User: The target is an EndoU nuclease-like protein from Actinomycetes: MAKGKAGGGLIKVAMKFLKKADFQRAKRAAPHRLEPHQLKHMLQGSAGTTHWNGLRSGPGKYGPRTGYHYRPGGQDIPGRRILPPPNKTHPSGAYDVRTQFEVDQSKAKDGSKMVWSDKKGPGGSSTFFPDHWTPQQIDGAVSGAFKNGTKNADGTWTGMGPDGLTISGRYDTNNGGIVTAFPVI

The starting antibody Fv, numbered sequentially along its heavy (HC) and light (LC) chains, is: VH: EVQLVQSGAEVKKPGESLKISCQAFGYNIRISSIEWIRQMPGQGLEWIGLISVIFSFTNYNENFKGQATLSADKSSSTAYLQWSSLKASDTAMYFCARNIFFDDDDDGLDYWGQGTMVTVSS VL: DVVMTQTPLSLPVTPGEPASISCTSGQSSLESHDDADLHWYLQKPGQSPKLLIYKDSIRDSGVPDRFSGSGSGTDFTLKISRVEAEDVGVYFCSQSSQGSHTFGQGTKLEIK

Backbone model:
Amino acid sequence: MAKGKAGGGLIKVAMKFLKKADFQRAKRAAPHRLEPHQLKHMLQGSAGTTHWNGLRSGPGKYGPRTGYHYRPGGQDIPGRRILPPPNKTHPSGAYDVRTQFEVDQSKAKDGSKMVWSDKKGPGGSSTFFPDHWTPQQIDGAVSGAFKNGTKNADGTWTGMGPDGLTISGRYDTNNGGIVTAFPVI
Amino acid sequence: EVQLVQSGAEVKKPGESLKISCQAFGYNIRISSIEWIRQMPGQGLEWIGLISVIFSFTNYNENFKGQATLSADKSSSTAYLQWSSLKASDTAMYFCARNIFFDDDDDGLDYWGQGTMVTVSS
Amino acid sequence: DVVMTQTPLSLPVTPGEPASISCTSGQSSLESHDDADLHWYLQKPGQSPKLLIYKDSIRDSGVPDRFSGSGSGTDFTLKISRVEAEDVGVYFCSQSSQGSHTFGQGTKLEIK
Repeated sequence: MAKGKAGGGLIKVAMKFLKKADFQRAKRAAPHRLEPHQLKHMLQGSAGTTHWNGLRSGPGKYGPRTGYHYRPGGQDIPGRRILPPPNKTHPSGAYDVRTQFEVDQSKAKDGSKMVWSDKKGPGGSSTFFPDHWTPQQIDGAVSGAFKNGTKNADGTWTGMGPDGLTISGRYDTNNGGIVTAFPVI
Repeated sequence: EVQLVQSGAEVKKPGESLKISCQAFGYNIRISSIEWIRQMPGQGLEWIGLISVIFSFTNYNENFKGQATLSADKSSSTAYLQWSSLKASDTAMYFCARNIFFDDDDDGLDYWGQGTMVTVSS
Repeated sequence: DVVMTQTPLSLPVTPGEPASISCTSGQSSLESHDDADLHWYLQKPGQSPKLLIYKDSIRDSGVPDRFSGSGSGTDFTLKISRVEAEDVGVYFCSQSSQGSHTFGQGTKLEIK
């Protein structure tokens, strides 16, 4: 209804933000910032395989149906969808909502077709940064929250972003860099 | 570093209720799930349910719906298990355990509380 | 309705020898898009369980490399390449999926 189609600009915004030259300059100034592939995972998510078992492991690898925390202009990217209404909303405009990934079951035991499956995790939901933030604002908010936040010995971290929005994630305890980030409502 | 500390042992009579606390140190439960497991004397582990504080989600083993209630207080970083109308067969060690279920990883139950022994006898 | 079956239920081992524990899911982890994770725990006498292996094969921090996990489909295995006296206790597998858990019956490992 009220959320118009923003599909024409979505891919261009993501590609512009992922240009390495601008990120490399900012990364040198703040080494703790997310790497481009980590930011891409956070924003777009990873469909992945349906079984972790050694297929995708190591730095920068992600389990199936993980990530996806940004819907610019209130529009889902292809292969992702939310199932309104939100479970929770935050005054900043962030929200928690049931989230599904379109995945290929062709290697699954009982079928070969594209199906919608819940995001991995309790309740099958994801949290989203405010739809009106730019990817640069998200990266800045994450970096700022991490810098001023609490880094726990177990590799988790939490900090405060703009408008009182809590942001949490994981960091690499060996090099101190952010690995993941998402809103906590 | 991360530690879950549970309330002390309790002796109860059938029909009484129970409330066990599980306080987290070294992190705040707001970013995690707290799961509850019981172990009857000489037996294995039986999952009771979880509360995902980060996603405001609660799920229970079907065998314990209507008996067990999970809650959390983010300000004190404490989770609670409440159990109504105890029976002698509810005599067990009750554990809380943490799961960090972030969207890039599943850590399993990586930290457990010390357990709370609950004895239900007339 | 998920049942996790461990074998053996009792495992006496001579120190220095290998040990192997099997865990079979009564329902395939691939049933609803392969979203289940399998974990292994050790409960030493008088202690709470402690995580050994998560997501089939990843060792938790501080777990010796003589412990390894593997498996596919419904069949999973925990191996100890050389059993030591400190490895005594009950080993549990568990399968987690979308915020629920099921534990196996346990395997009691003892030194002969």

Model: Every structure and outcome here is predicted, and none is measured.

User: The first round is LC His33Asp, in CDR-L1, where the histidine rests against target Thr50 and Val103. Is it worth synthesizing for tighter binding?

Model: No, predicted binding is far worse. Aspartate only grazes target Arg65 and Gln105, and HC Asp104 loses its salt bridge to target Arg170. A small charged group probably cannot replace the ring's packing.

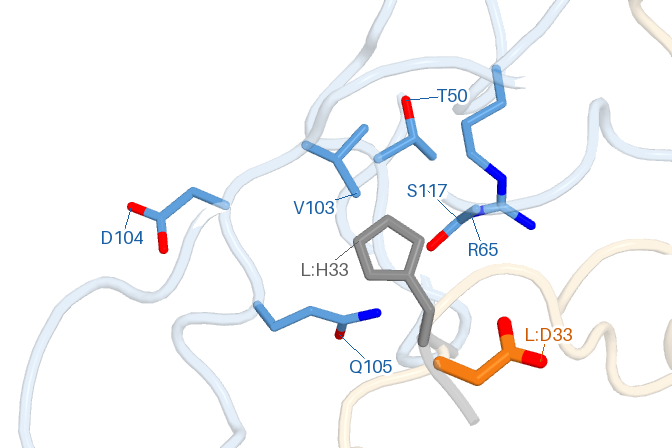
LC His33Asp near target Thr50, Arg65, Val103 and Gln105, with the old side chain gray, the new orange and the target blue. Here and below, any dashes link polar atoms that lie close in one sampled model; the description keeps to bonds found in a majority of the models.

User: LC Gly99Phe replaces a CDR-L3 glycine that brushes target Pro122. Briefly, what is the expected effect?

Model: It is expected to diminish binding greatly. Phenylalanine finds no stable partner, and despite gains elsewhere, LC Gln98 loses its hydrogen bonds to the backbone of target Lys119 and Gly121. The bulk likely disturbs this neighbor.

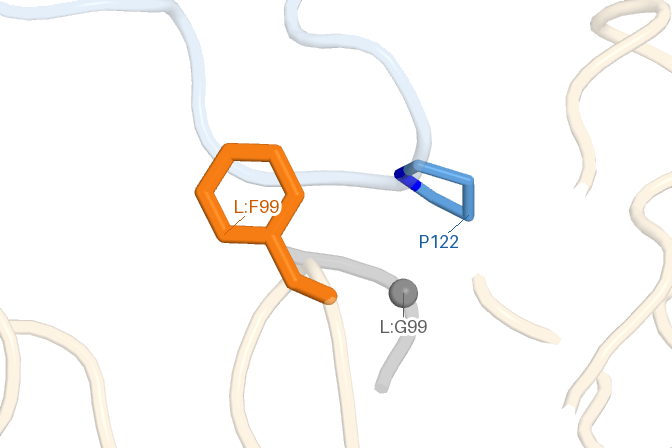
LC Gly99Phe beside target Pro122.

User: HC Ile54, in CDR-H2, lies against target Phe182 and Val184. True or false: HC Ile54Met weakens binding.

Model: False; predicted binding improves, making this the incumbent. Methionine keeps the contact with target Phe182, and its backbone hydrogen-bonds to target Lys88. HC Phe55 now meets target Ser125, while HC Lys74 no longer sits near the like-charged Lys88. An unbranched side chain may let the loop settle better.

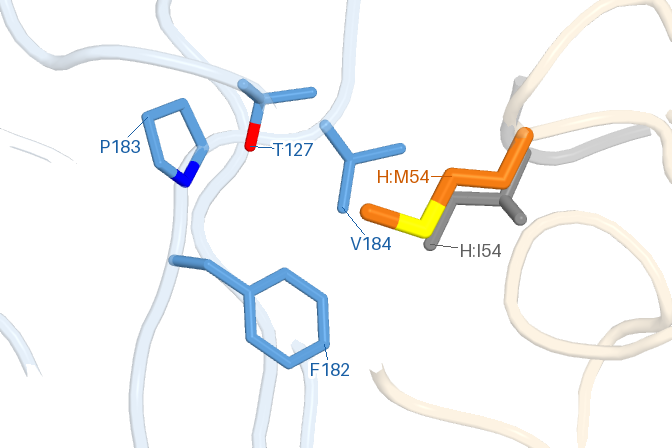
HC Ile54Met with target Phe182 and Val184.

User: Would HC Arg30Gly + HC Ser56Thr + HC Asp107Gly be preferred over the incumbent? The arginine hydrogen-bonds to target Thr166 and touches Val184, the serine hydrogen-bonds to target Lys88, and the aspartate pairs with target Arg56 and Arg170.

Model: No, the incumbent is predicted to bind far better. The variant cannot be placed reliably, so its contacts are unknown. Lost salt bridges and looser loops are plausible causes, but no single mutation can be blamed.

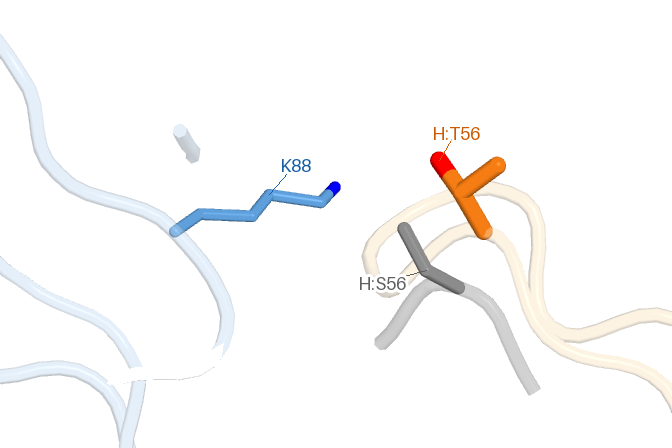
HC Ser56Thr near target Lys88, with the variant laid onto the earlier design's pose.

User: LC Gln98Ile replaces the CDR-L3 glutamine that bonds to the target backbone at Lys119 and Gly121. Is it worth making?

Model: No, it is predicted to bind worse. Isoleucine makes no lasting contact, presumably because a hydrocarbon side chain cannot supply the amide's hydrogen bonds.

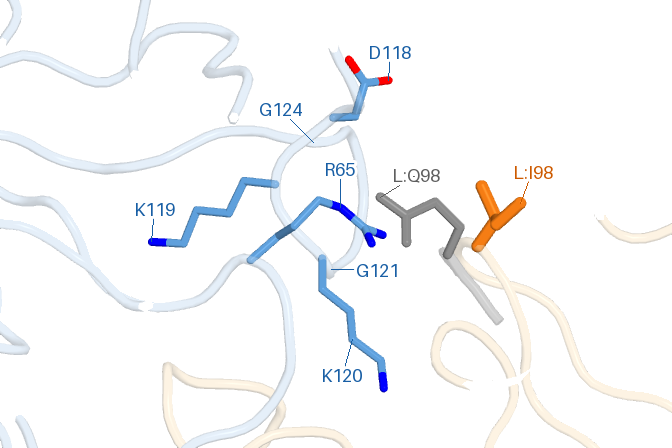
LC Gln98Ile with target Lys119, Lys120 and Gly121.

User: What should I expect from HC Tyr27Asn + HC Phe55Val + HC Phe101Tyr? Currently, position 27 skims target Asn152, Asp154 and Thr156, position 55 touches target Ser125, and position 101 lies along target Lys120 to Pro122.

Model: Expect much weaker binding. The asparagine has no steady partner, the valine touches target Pro122 and Ser125, and the new tyrosine keeps only Pro122. Hydrogen bonds from HC Arg30 and HC Met54 also disappear. Reduced CDR-H3 packing may contribute, though the mutations are not separated.

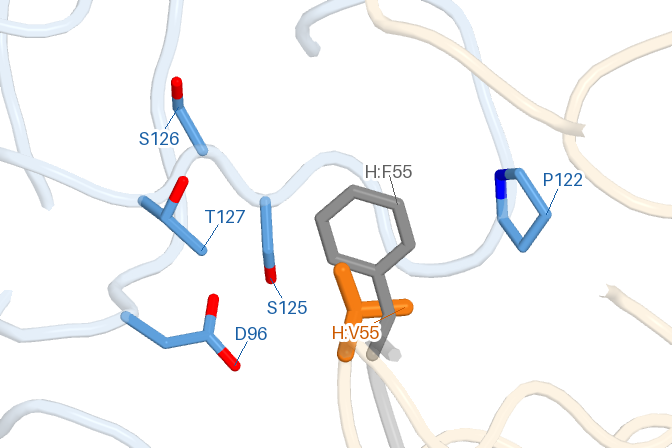
HC Phe55Val with target Asp96, Pro122 and Ser125.

User: True or false: HC Phe55His, changing only that CDR-H2 ring against target Ser125, binds less well than the incumbent.

Model: False; it is predicted to bind better and is carried forward. Histidine keeps the Ser125 contact and adds packing and a hydrogen bond with target Asp96. A polar ring seems to suit this polar patch.

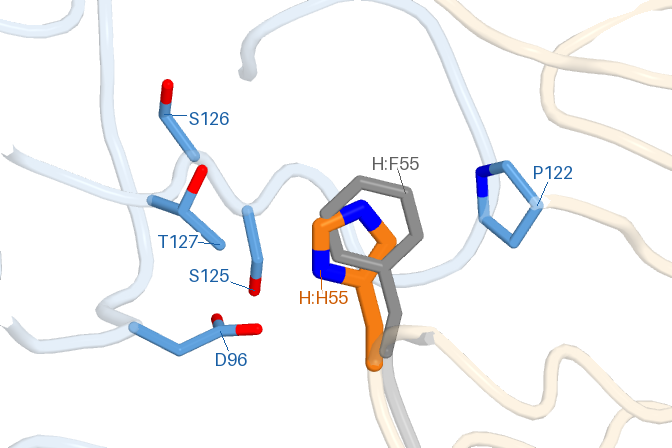
HC Phe55His with target Asp96 and Ser125.

User: HC Ile31, in CDR-H1, leans on target Val184. Would HC Ile31Tyr be preferred?

Model: No, modelled binding is better for the incumbent. Tyrosine still touches Val184, while LC Gln98 loses its packing against target Lys120. The local contacts do not explain the decline.

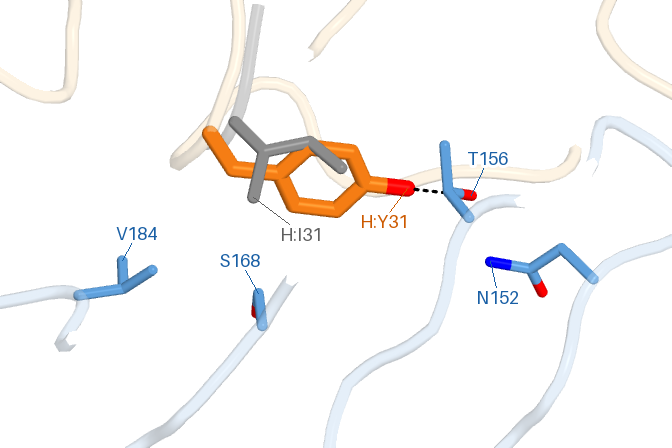
HC Ile31Tyr with target Thr156 and Val184.

User: Is LC Asp34Met + LC Lys55Pro + LC Ile58Leu worth synthesizing? The aspartate grazes target Thr50 and Pro64, the lysine grazes target Trp52 and Asn53, and the isoleucine rests on Asn53.

Model: Probably not; predicted binding is about the same, so the incumbent stays. Methionine brushes target Arg65, proline brushes target Asn53, and leucine preserves the packing there. Elsewhere, hydrogen bonding is gained at target His41 and lost at target Gly121. The mutated positions appear peripheral.

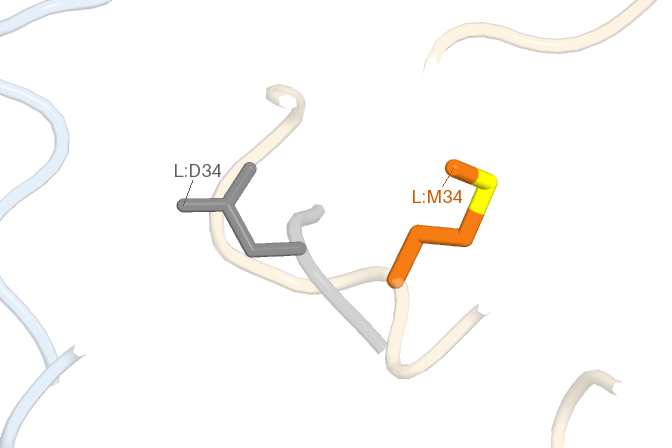
LC Asp34Met, with the old binder laid onto the new pose and no target residue close enough to draw.

User: What is the expected effect of HC Asn28Leu + HC Asp107Glu + LC Glu31Tyr? Of the old residues, only the CDR-H3 aspartate has steady partners, target Arg56 and Arg170.

Model: The set is expected to enhance binding and joins the incumbent. Leucine lightly touches target Thr158, Thr166, Ser168 and Val184, glutamate bridges only to target Arg170, and tyrosine has no stable contact. HC His55 also reaches target Ser126. These small shifts give no clear explanation, and the credit cannot be divided.

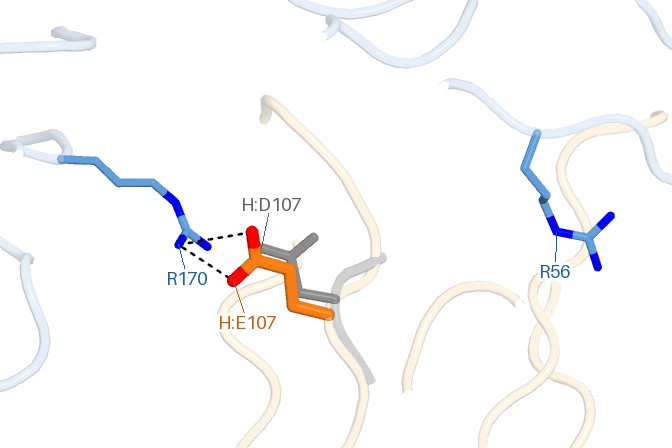
HC Asp107Glu with target Arg56 and Arg170.

User: The backbone of HC Val53, in CDR-H2, hydrogen-bonds to target Lys88. True or false: HC Val53Pro weakens binding.

Model: False; computed binding is about equal, and valine stays. Proline preserves that bond, probably because it needs only the backbone carbonyl. Gains and losses elsewhere may offset each other.

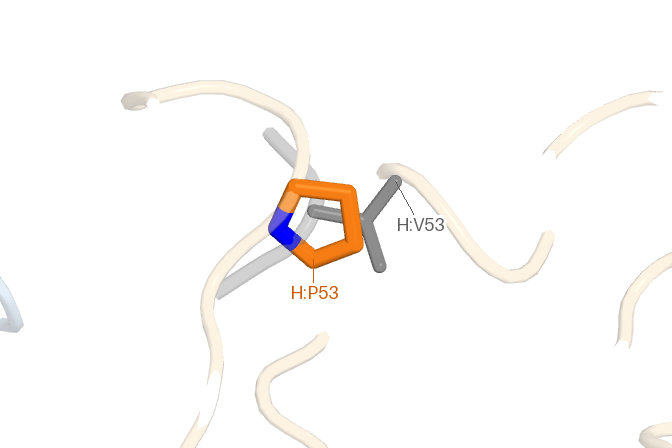
HC Val53Pro, with no target residue close enough to draw.

User: Would HC Arg30Ala be preferred? This CDR-H1 arginine hydrogen-bonds to target Thr166 and lies against target Val184.

Model: No, neither is predicted to bind better, so arginine remains. Alanine only grazes Val184, and HC Ile31 loses its contact there. The arginine looks dispensable, suggesting that losing its contacts does not alone explain the round containing HC Arg30Gly.

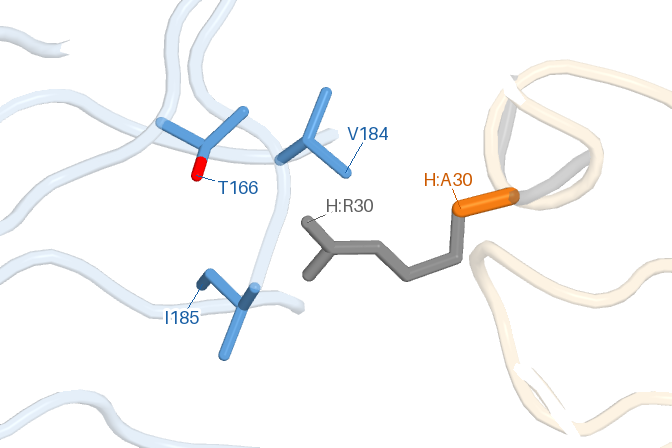
HC Arg30Ala with target Thr166 and Val184.

User: LC Gly99Asn revisits the glycine that brushes target Pro122. Is it worth making?

Model: Probably not; modelled binding looks unchanged, and it is not kept. Asparagine hydrogen-bonds to the backbone of target Gly123, while HC Arg30 loses its bond to target Thr166. Glycine seems unnecessary here, so phenylalanine's problem is more likely its size or hydrophobicity.

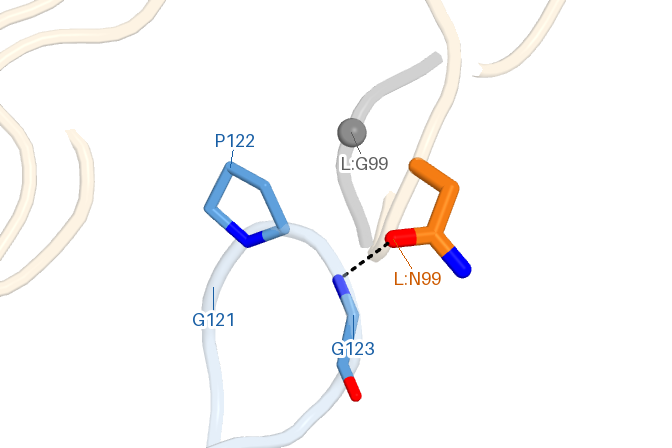
LC Gly99Asn with target Gly121, Pro122 and Gly123.

User: HC Phe57, in CDR-H2, covers target Pro122 and Gly123. What should HC Phe57Tyr do?

Model: It is expected to have essentially no effect, leaving the incumbent in place. Tyrosine covers the same residues, and its hydroxyl apparently adds nothing.

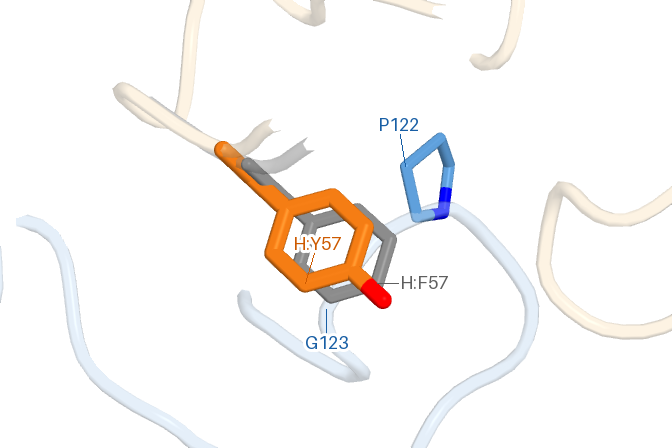
HC Phe57Tyr with target Pro122 and Gly123.

User: LC Tyr31, in CDR-L1, has no consistent target partner. True or false: LC Tyr31Phe binds less well.

Model: False; it is predicted to bind about as well, and tyrosine stays. Phenylalanine merely skims target Gln105, so the hydroxyl probably matters little.

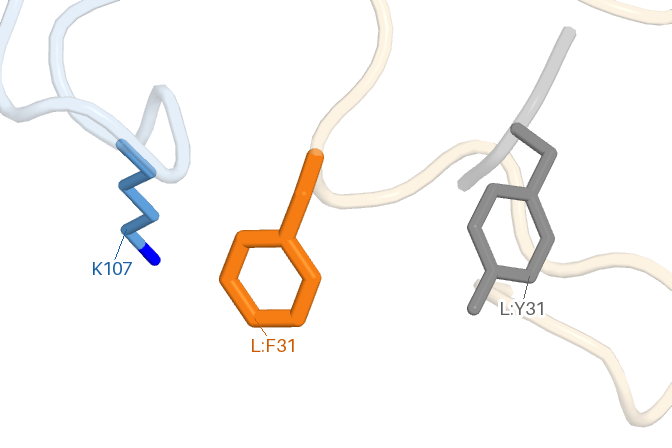
LC Tyr31Phe near target Lys107, with the old binder laid onto the new pose.

User: Which design is best overall?

Model: The best carries HC Asn28Leu + HC Ile54Met + HC Phe55His + HC Asp107Glu + LC Glu31Tyr. It is predicted to bind far better than the start, with a confidently modelled interface: VH: EVQLVQSGAEVKKPGESLKISCQAFGYLIRISSIEWIRQMPGQGLEWIGLISVMHSFTNYNENFKGQATLSADKSSSTAYLQWSSLKASDTAMYFCARNIFFDDDDEGLDYWGQGTMVTVSS VL: DVVMTQTPLSLPVTPGEPASISCTSGQSSLYSHDDADLHWYLQKPGQSPKLLIYKDSIRDSGVPDRFSGSGSGTDFTLKISRVEAEDVGVYFCSQSSQGSHTFGQGTKLEIK

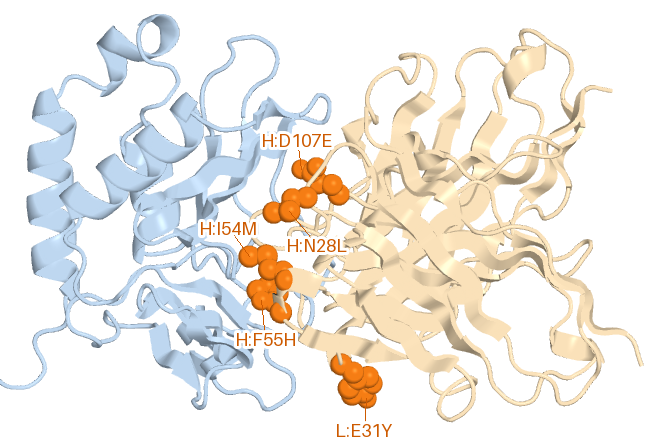
The final complex, with the target pale blue, the binder pale orange and side chains that differ from the start as orange spheres.

User: What does this target want from a binder?

Model: In CDR-H2, the predictions favor a flexible hydrophobic residue at HC 54 against target Phe182, a hydrogen-bonding ring at HC 55 beside target Asp96, and backbone bonds to target Lys88. Along the target loop from Lys119 to Gly123, they favor glutamine at LC 98, with aromatic rings at HC 57 and HC 101 supplying the packing.

Acidic residues meet the target's positive charges: HC Asp103 pairs with Lys119, HC Asp104 and HC Glu107 with Arg170, HC Asp105 and LC Asp37 with Lys120, LC Asp35 with Arg65, and LC Asp56 with Arg56. No round isolates these pairs.

The predictions argue against aspartate at LC 33, isoleucine at LC 98, and bulky rings at LC 99 or HC 31. They also favor judging the whole interface, since one added hydrogen bond need not improve it.